# Substitutions in a minibinder against MraZ

The target was the transcriptional regulator MraZ from Pseudomonadota.

Target sequence: MAHFLGTHQNRLDAKGRVSVPAPFRALLKAQSSSQGPGISLVLRPSHQHPCIEAWPERAFQALAEPLERLDHFSEEHDDLAAALYADAYPVETDKEGRIVLPDSLVGHAGLTEAVVFMGLGKTFQIWEPQAAERRRAEARERARERRFTLPGSAPLPGSAS

Starting binder sequence: SSPSRFLRRLRELFERFFDLSDPEAQQIYEDFEAAAREIQRDGPGLPDRELRRRLAIAFFHYMYYYLRSQS

Computed backbone of the complex, before any changes:
Amino acid sequence: MAHFLGTHQNRLDAKGRVSVPAPFRALLKAQSSSQGPGISLVLRPSHQHPCIEAWPERAFQALAEPLERLDHFSEEHDDLAAALYADAYPVETDKEGRIVLPDSLVGHAGLTEAVVFMGLGKTFQIWEPQAAERRRAEARERARERRFTLPGSAPLPGSAS
Amino acid sequence: SSPSRFLRRLRELFERFFDLSDPEAQQIYEDFEAAAREIQRDGPGLPDRELRRRLAIAFFHYMYYYLRSQS
């Protein structure tokens, strides 16, 4: 299964628009039920990091399936519905592959002039560039603390360069 | 409701949707539990509503991986 991979930096314009990287658009389109030229996805704030989580449309619709099977008057339905929908922003790309980032998400992620798209396999995230660098540096430090000298992680310098 | 009571209800939902005899489903459930512990550890001083919101978000995150795995 194809995954969202790598990091991609693009400019955020004065209207809050940003181009979704072409490889990410291809993956989103493959998972979209939309028949139009726009590619649908759902944006949500991360509660763990100062970033925006991006979900393929079909993936987000699948999240709602369990909620639709709950008693709609139950306390757990109300709490889950609020968490799922109140912070979620459905967006579509325009003909040029850009999305408009909601102001609340721009503020949450501290976005100004540029963003980084960070692939996480089944989803991706949208970050302020310096925050993304700090997140990646933090992740490298955690990997170093775990002493990642396991088999398969022993690159030798004679292979390239 | 309290974050602990809410988390207990989320576990009940997982048990209803997940076939926990499946090792992949069991691993996803264990990953949710780890995320829930991290949320509670990182949340001293947060309002109960904010903790419940974070737990709900984690619930949907791992429910997504499970639903995708069932293809």

All structures and binding changes described here were predicted by computation, not observed in experiments.

## Round 1: Phe6 to Arg, Ile57 to Gln, His61 to Tyr

The starting design served as the first parent, the best design so far. Its Phe6, in helix 1, rested against target Asp79 and Leu80. In helix 3, Ile57 met target His47, while His61 had no steady partner.

In predicted binding, variant versus parent, the advantage went to the parent. The variant could not be placed confidently on the target. Making two nonpolar contact residues polar may have contributed.

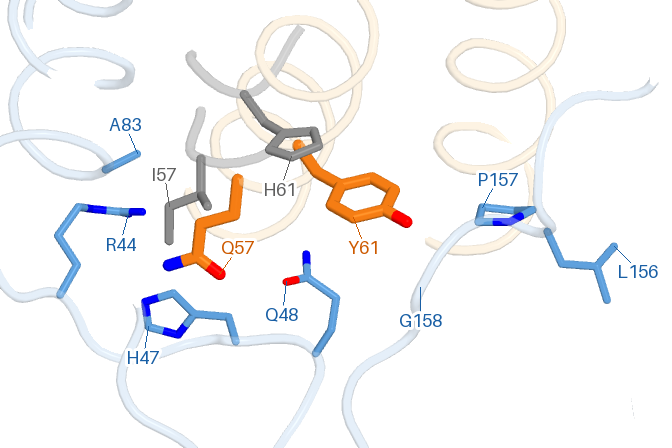
Ile57 to Gln and His61 to Tyr near target His47 and Gln48, with old side chains gray, new ones orange and target residues blue. Here and below, any dashes link polar atoms that lie close in one sampled model; the discussion ignores those that don't recur across predictions.

## Round 2: Leu10 to Tyr

Binder Leu10, in helix 1, lay against target Leu80.

In the model, tyrosine rendered the binder less sticky toward the target. No reliable pose emerged, but a bulky ring with a polar tip plausibly suited this nonpolar contact less well.

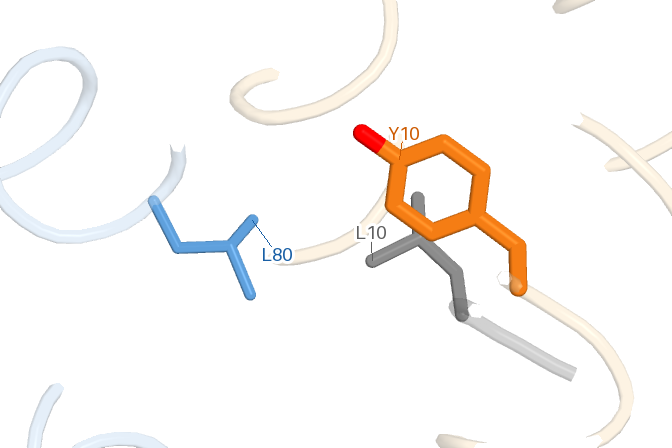
Leu10 to Tyr beside target Leu80.

## Round 3: Leu10 to Glu, Arg54 to Leu

The parent's Leu10 touched target Leu80, and Arg54, in helix 3, leaned on target His47.

When both substitutions were introduced, predicted binding weakened greatly. The variant's placement was uncertain. A charge against Leu80 was probably costly, although the effect of losing Arg54 could not be separated.

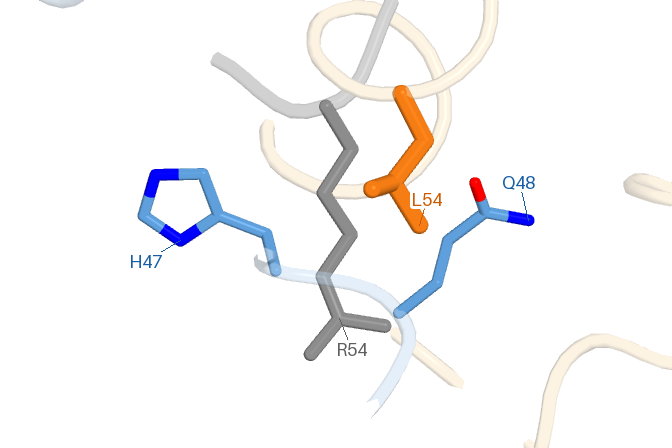
Arg54 to Leu near target His47 and Gln48.

## Round 4: Arg52 to Lys, Leu67 to Val

In binder helix 3, Arg52 formed a salt bridge with target Asp79, and Leu67 grazed target Ala62.

Against this variant, the parent held the advantage in computed binding. No dependable pose was available to explain why. Both substitutions kept their chemical class but shortened the side chain, so reach may have mattered.

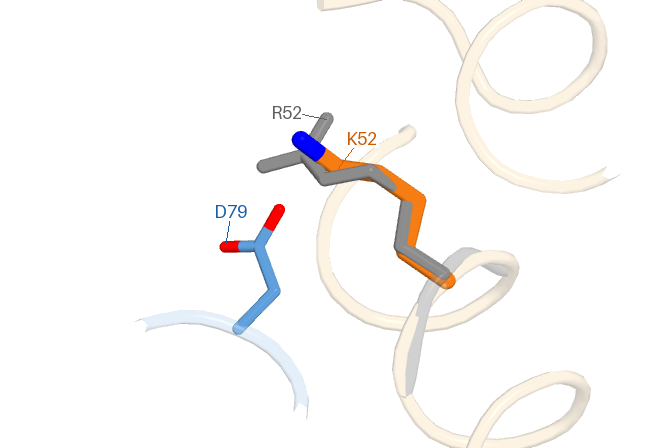
Arg52 to Lys beside target Asp79, with the two binders superposed.

## Round 5: Phe6 to Leu

The ring of binder Phe6 sat against target Asp79 and Leu80.

Leucine made the modelled binder far stickier, and this variant became the parent. The pose shifted, with Leu6 meeting target Glu76 and Asp79. Binder Arg5 replaced Arg9 in a salt bridge to Glu76, while Ser1 and Phe17 gained contacts with target Glu75 and Glu65, respectively. The smaller side chain probably let helix 1 settle more favorably along this acidic surface.

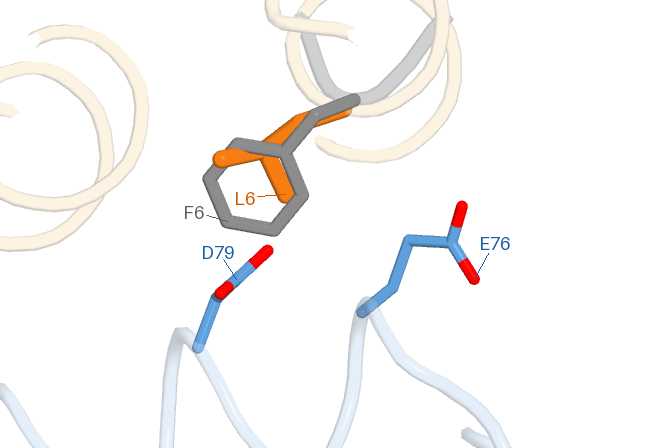
Phe6 to Leu near target Glu76 and Asp79, with the two binders superposed.

## Round 6: His61 to Ile

In the new parent, His61 touched target Gln48 and formed a hydrogen bond with it.

When isoleucine was introduced, predicted binding stayed about the same, and the parent was kept. Ile61 still touched Gln48, without the hydrogen bond, and binder Phe60 lost contact with target Leu67. Neither lost interaction seemed essential.

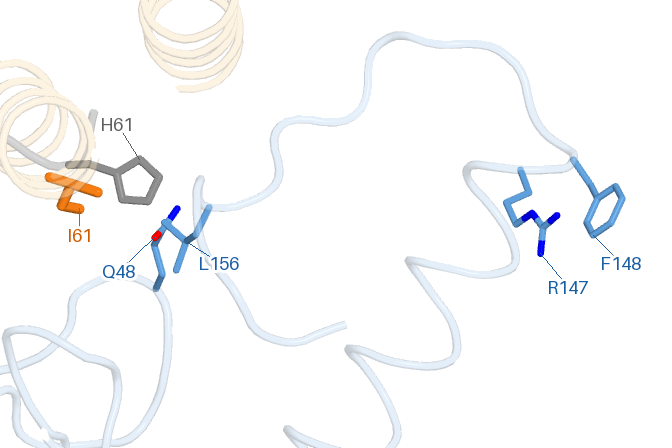
His61 to Ile with target Gln48, Arg147 and Phe148.

## Round 7: Ile28 to Tyr, Asp42 to Phe

Both residues lay in binder helix 2 and had no lasting contact with the target.

The comparison of predicted binding gave the parent a large advantage. Tyr28 only brushed target Arg146, and Phe42 found no steady partner, so the contacts did not explain the loss. The added rings may have disturbed the binder's own fold.

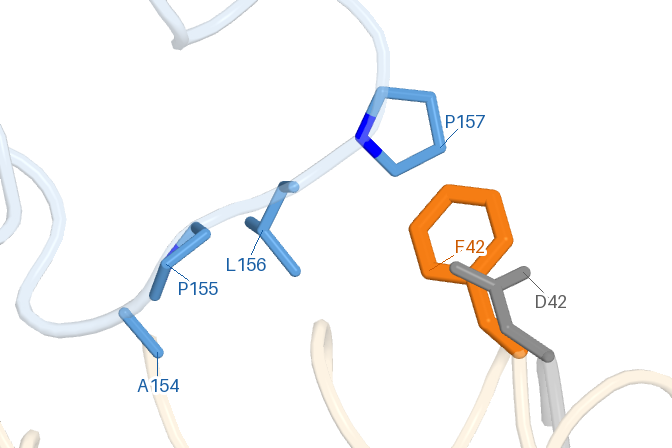
Asp42 to Phe with target Ala154 through Pro157.

## Round 8: Phe60 to Leu

Binder Phe60, in helix 3, nestled among target Leu63, Leu67, Leu80, Ala83 and Leu84.

Leucine left the binder far less sticky in the prediction. It reached only Leu80 and Leu84, and the pose shifted. Binder Phe17 and Phe59 lost their respective contacts with target Glu65 and Pro66, and His61 lost its hydrogen bond. The large ring apparently anchored the binder by spanning this hydrophobic patch.

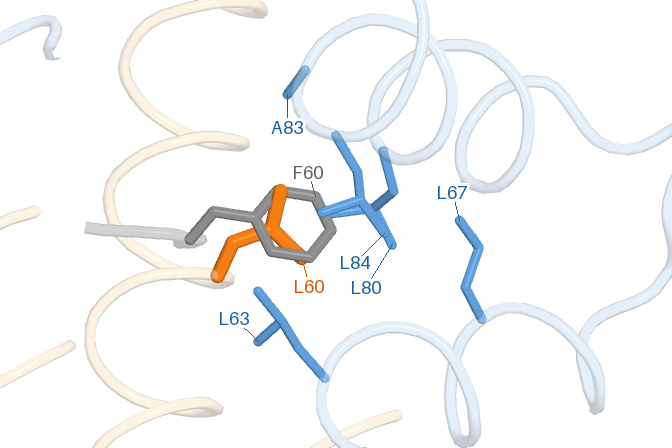
Phe60 to Leu among target Leu63, Leu67, Leu80, Ala83 and Leu84.

## Round 9: Leu10 to Val, Leu13 to Tyr

Along binder helix 1, Leu10 met target Leu80 and Leu13 met target Leu70.

With both substitutions in place, computed binding weakened sharply. In a shifted pose, Val10 and Tyr13 kept those partners, and Tyr13 and Leu6 also reached Leu80, while binder Phe17 left target Glu65. Added contacts evidently did not ensure a better fit. Tyrosine's bulk or valine's lower helix propensity could have been responsible.

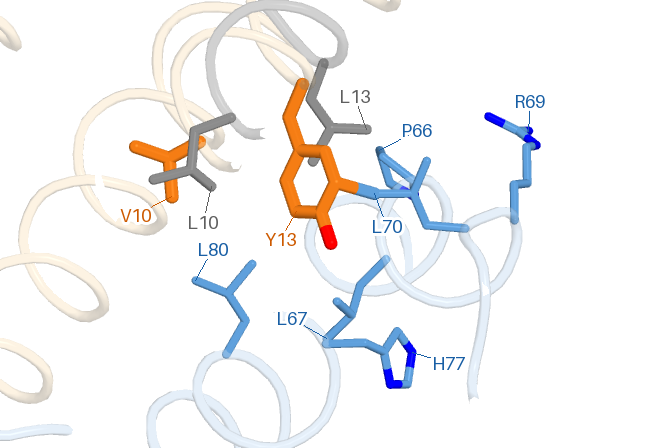
Leu10 to Val and Leu13 to Tyr near target Leu70 and Leu80.

## Round 10: His61 to Ile, Tyr64 to Lys, Arg68 to Met

In binder helix 3, His61 hydrogen-bonded to target Gln48, Tyr64 lay on target Trp55, and Arg68 skimmed target Leu120.

Variant versus parent, a large advantage in predicted binding went to the variant, which became the parent. The pose shifted, and Ile61 still touched Gln48. Lys64 kept the Trp55 contact while adding a hydrogen bond to Gln48 and a salt bridge to target Glu53. Met68 settled against target Trp55, Lys122 and Thr123.

Lysine probably suited its site by offering a nonpolar stem to the ring and a charged tip to the acid, while methionine removed a positive charge near Lys122. Since His61 to Ile alone had been neutral, the gain likely involved one or both of the other substitutions.

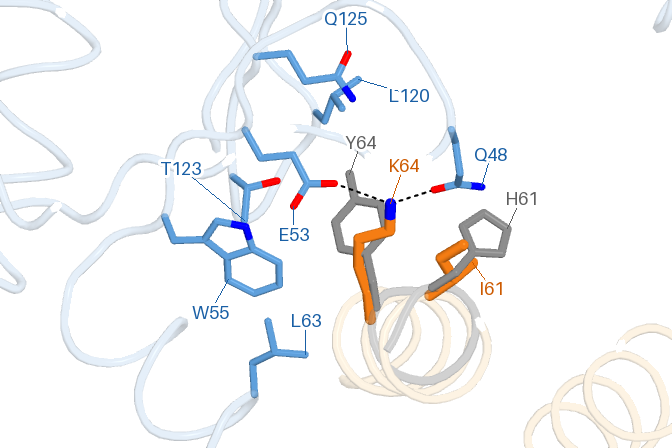
Tyr64 to Lys and His61 to Ile near target Gln48, Glu53 and Trp55.

## Round 11: Gln27 to Arg, Gln40 to Asp, Met68 to Gln

Binder Gln27 and Gln40, in helix 2, had no stable target partners, whereas Met68 touched target Trp55, Lys122 and Thr123.

These substitutions rendered the modelled binder no more or less sticky, and the parent stayed. Arg27 and Asp40 made no steady contacts, and Gln68 only grazed Lys122 and Thr123. Methionine's packing thus seemed dispensable, pointing indirectly to Lys64 in the preceding gain.

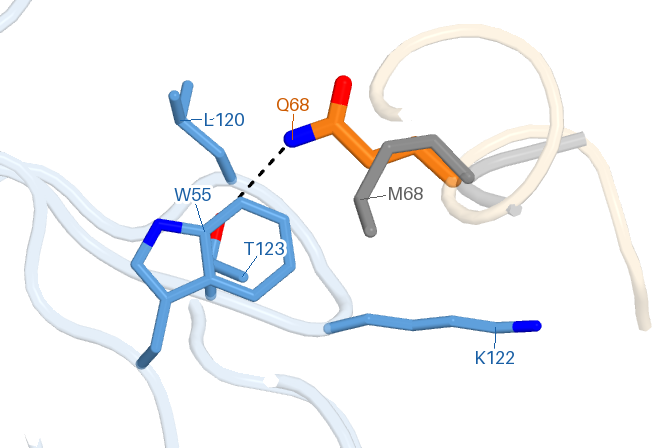
Met68 to Gln near target Trp55, Lys122 and Thr123.

## Round 12: Arg52 to Lys, Phe59 to Tyr, Leu67 to Tyr

In binder helix 3, Arg52 paired with target Asp79, and Phe59 touched target Pro66 and Leu80. Binder Leu67 met target Ala62 and Leu63 and made a backbone hydrogen bond with target Lys122.

When all three were replaced, predicted binding fell steeply. No trustworthy pose was found. The tyrosines may have crowded nonpolar contacts, and Arg52 to Lys had now appeared in two weaker variants, though never alone.

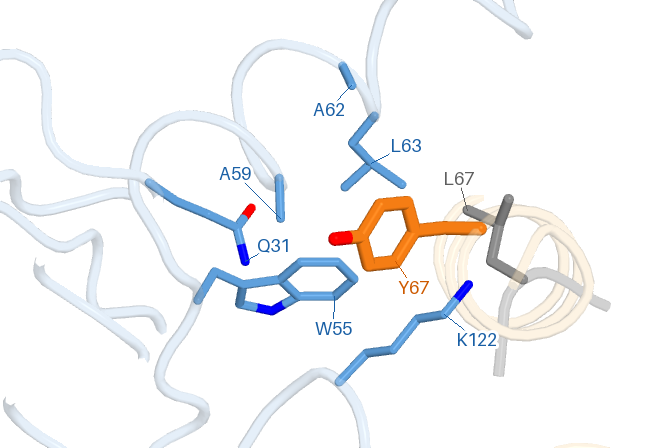
Binder Leu67 to Tyr near target Ala62, Leu63 and Lys122.

## Round 13: Leu10 to Gln, Phe60 to Val

Binder Leu10 and Phe60 both touched target Leu80, with Phe60 also covering the surrounding hydrophobic patch.

In computed binding, the parent beat this variant by a wide margin. Gln10 had no steady contact, and Val60 reached only target Leu84. As the pose shifted, binder Ala56 met target Asp79, but Ser1 and Arg5 lost contacts with target Glu75 and Glu76. Loss of buried nonpolar surface was the likely cause.

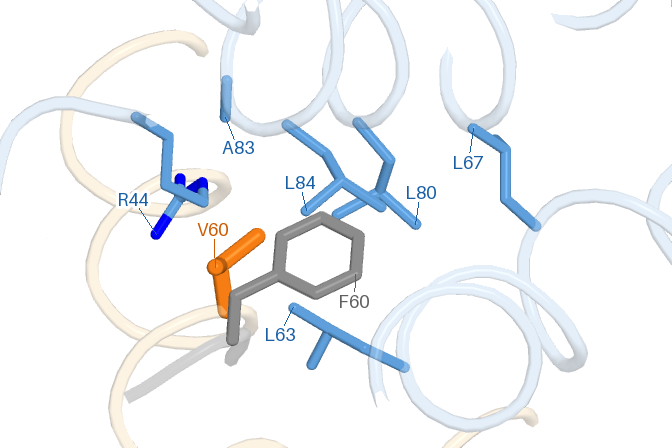
Phe60 to Val among target Leu63, Leu80, Ala83 and Leu84.

## Round 14: Tyr65 to Phe

Binder Tyr65, in helix 3, hydrogen-bonded to target Gln48.

Phenylalanine left predicted stickiness about unchanged, so the parent was retained. Its ring rested against Gln48 without the bond, suggesting that the hydroxyl contributed little or that packing compensated for it.

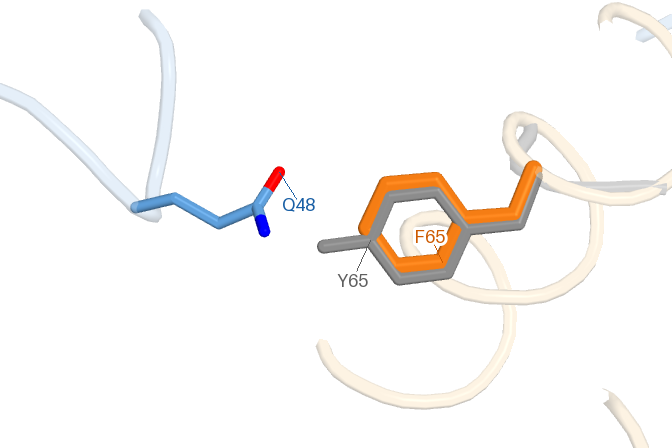
Tyr65 to Phe beside target Gln48.

## Round 15: Leu13 to Phe, Gln70 to Lys

Binder Leu13 touched target Leu70. Binder Gln70, in the terminal loop, made a backbone hydrogen bond with target Lys122.

Once the pair was introduced, modelled binding weakened. Lys70 kept the bond, while Phe13 met target Pro66 and Arg69 instead of Leu70 in a shifted pose. The ring may have displaced helix 1, although a new positive charge near Lys122 could also have hurt.

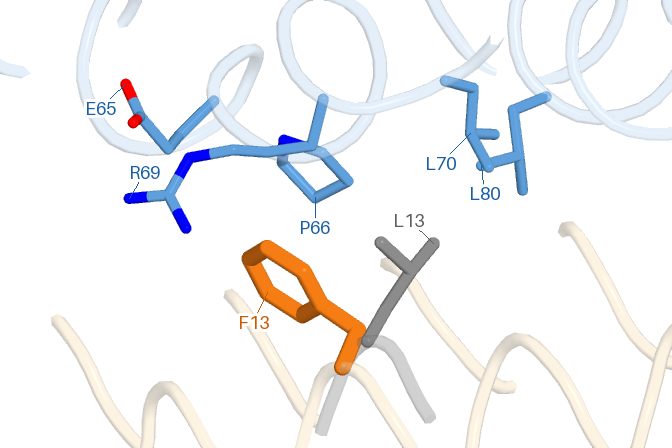
Leu13 to Phe near target Pro66, Arg69 and Leu70.

## Round 16: Arg16 to Glu, Phe17 to Ile

In binder helix 1, Arg16 lay against target Arg69, bringing like charges together. Phe17 touched target Glu65, Pro66 and Arg69.

Set against the parent, the variant had the advantage in predicted binding and took its place. Glu16 formed a salt bridge with Arg69, and Ile17 kept the Pro66 and Arg69 contacts. Turning repulsion into attraction was a plausible explanation, though neither substitution was tested alone.

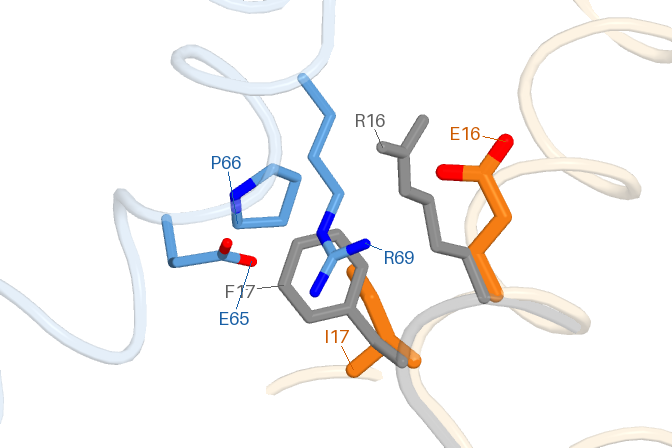
Arg16 to Glu and Phe17 to Ile near target Glu65, Pro66 and Arg69.

## Round 17: Ser1 to Asp, Glu16 to Tyr, Phe59 to Met

The binder's terminal Ser1 touched target Glu75 and made a backbone hydrogen bond with it. Glu16 paired with target Arg69, and Phe59 lay against target Pro66 and Leu80.

These substitutions made the binder less sticky in the model. Asp1 lost hold of Glu75, Tyr16 traded the salt bridge for a hydrogen bond and packing, and Met59 kept both partners. Among other rearrangements, binder Arg52 gained a salt bridge to Glu75, and Arg9 lost a hydrogen bond to the Arg69 backbone. Poorer charge matching at positions 1 and 16 may have outweighed the gains.

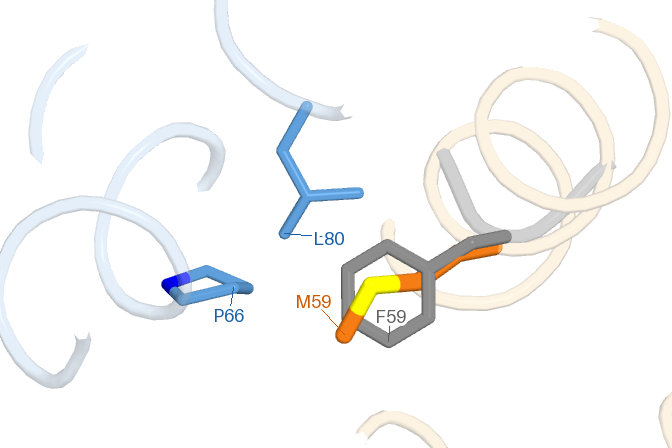
Phe59 to Met near target Pro66 and Leu80.

## The resulting design

The best design came from round 16 and was predicted to bind far better than the start. It carried Phe6 to Leu, Arg16 to Glu, Phe17 to Ile, His61 to Ile, Tyr64 to Lys and Arg68 to Met.

Final binder sequence: SSPSRLLRRLRELFEEIFDLSDPEAQQIYEDFEAAAREIQRDGPGLPDRELRRRLAIAFFIYMKYYLMSQS

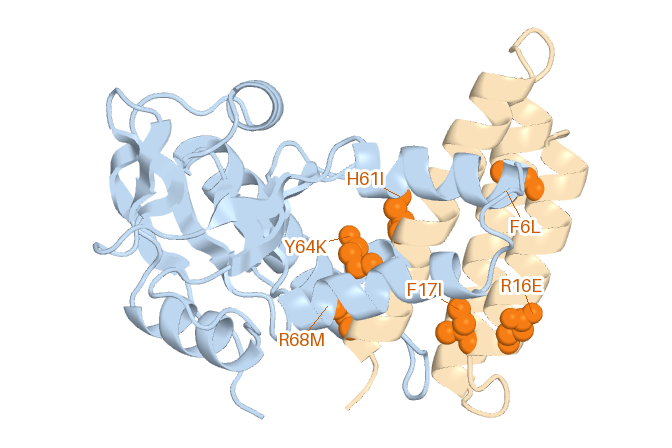
The whole complex, with the target pale blue, the binder pale orange and side chains that differ from the start as orange spheres.

## What MraZ wanted from a binder

The predictions favored a closely fitted hydrophobic center built from binder helices 1 and 3. Position 60 called for a large ring across the target patch around Leu63, Leu80 and Leu84, whereas position 6 did far better with leucine than phenylalanine. Leucine was also favored at positions 10 and 13, facing target Leu80 and Leu70, since every variant replacing either fared worse, though most carried other substitutions too.

Around this center, the favored designs matched charges: binder Glu16 with target Arg69, Arg52 with target Asp79, Lys64 with target Glu53, and Arg5 with target Glu76. Binder positions 61, 65 and 68 tolerated some change, and the hydrogen bonds from the first two to target Gln48 appeared optional.

The predictions argued against shrinking Phe60 or placing tyrosine at position 10. Less directly, they disfavored polar residues at position 10, aromatic rings at position 13 or in helix 2 at positions 28 and 42, and like charges facing each other across the interface.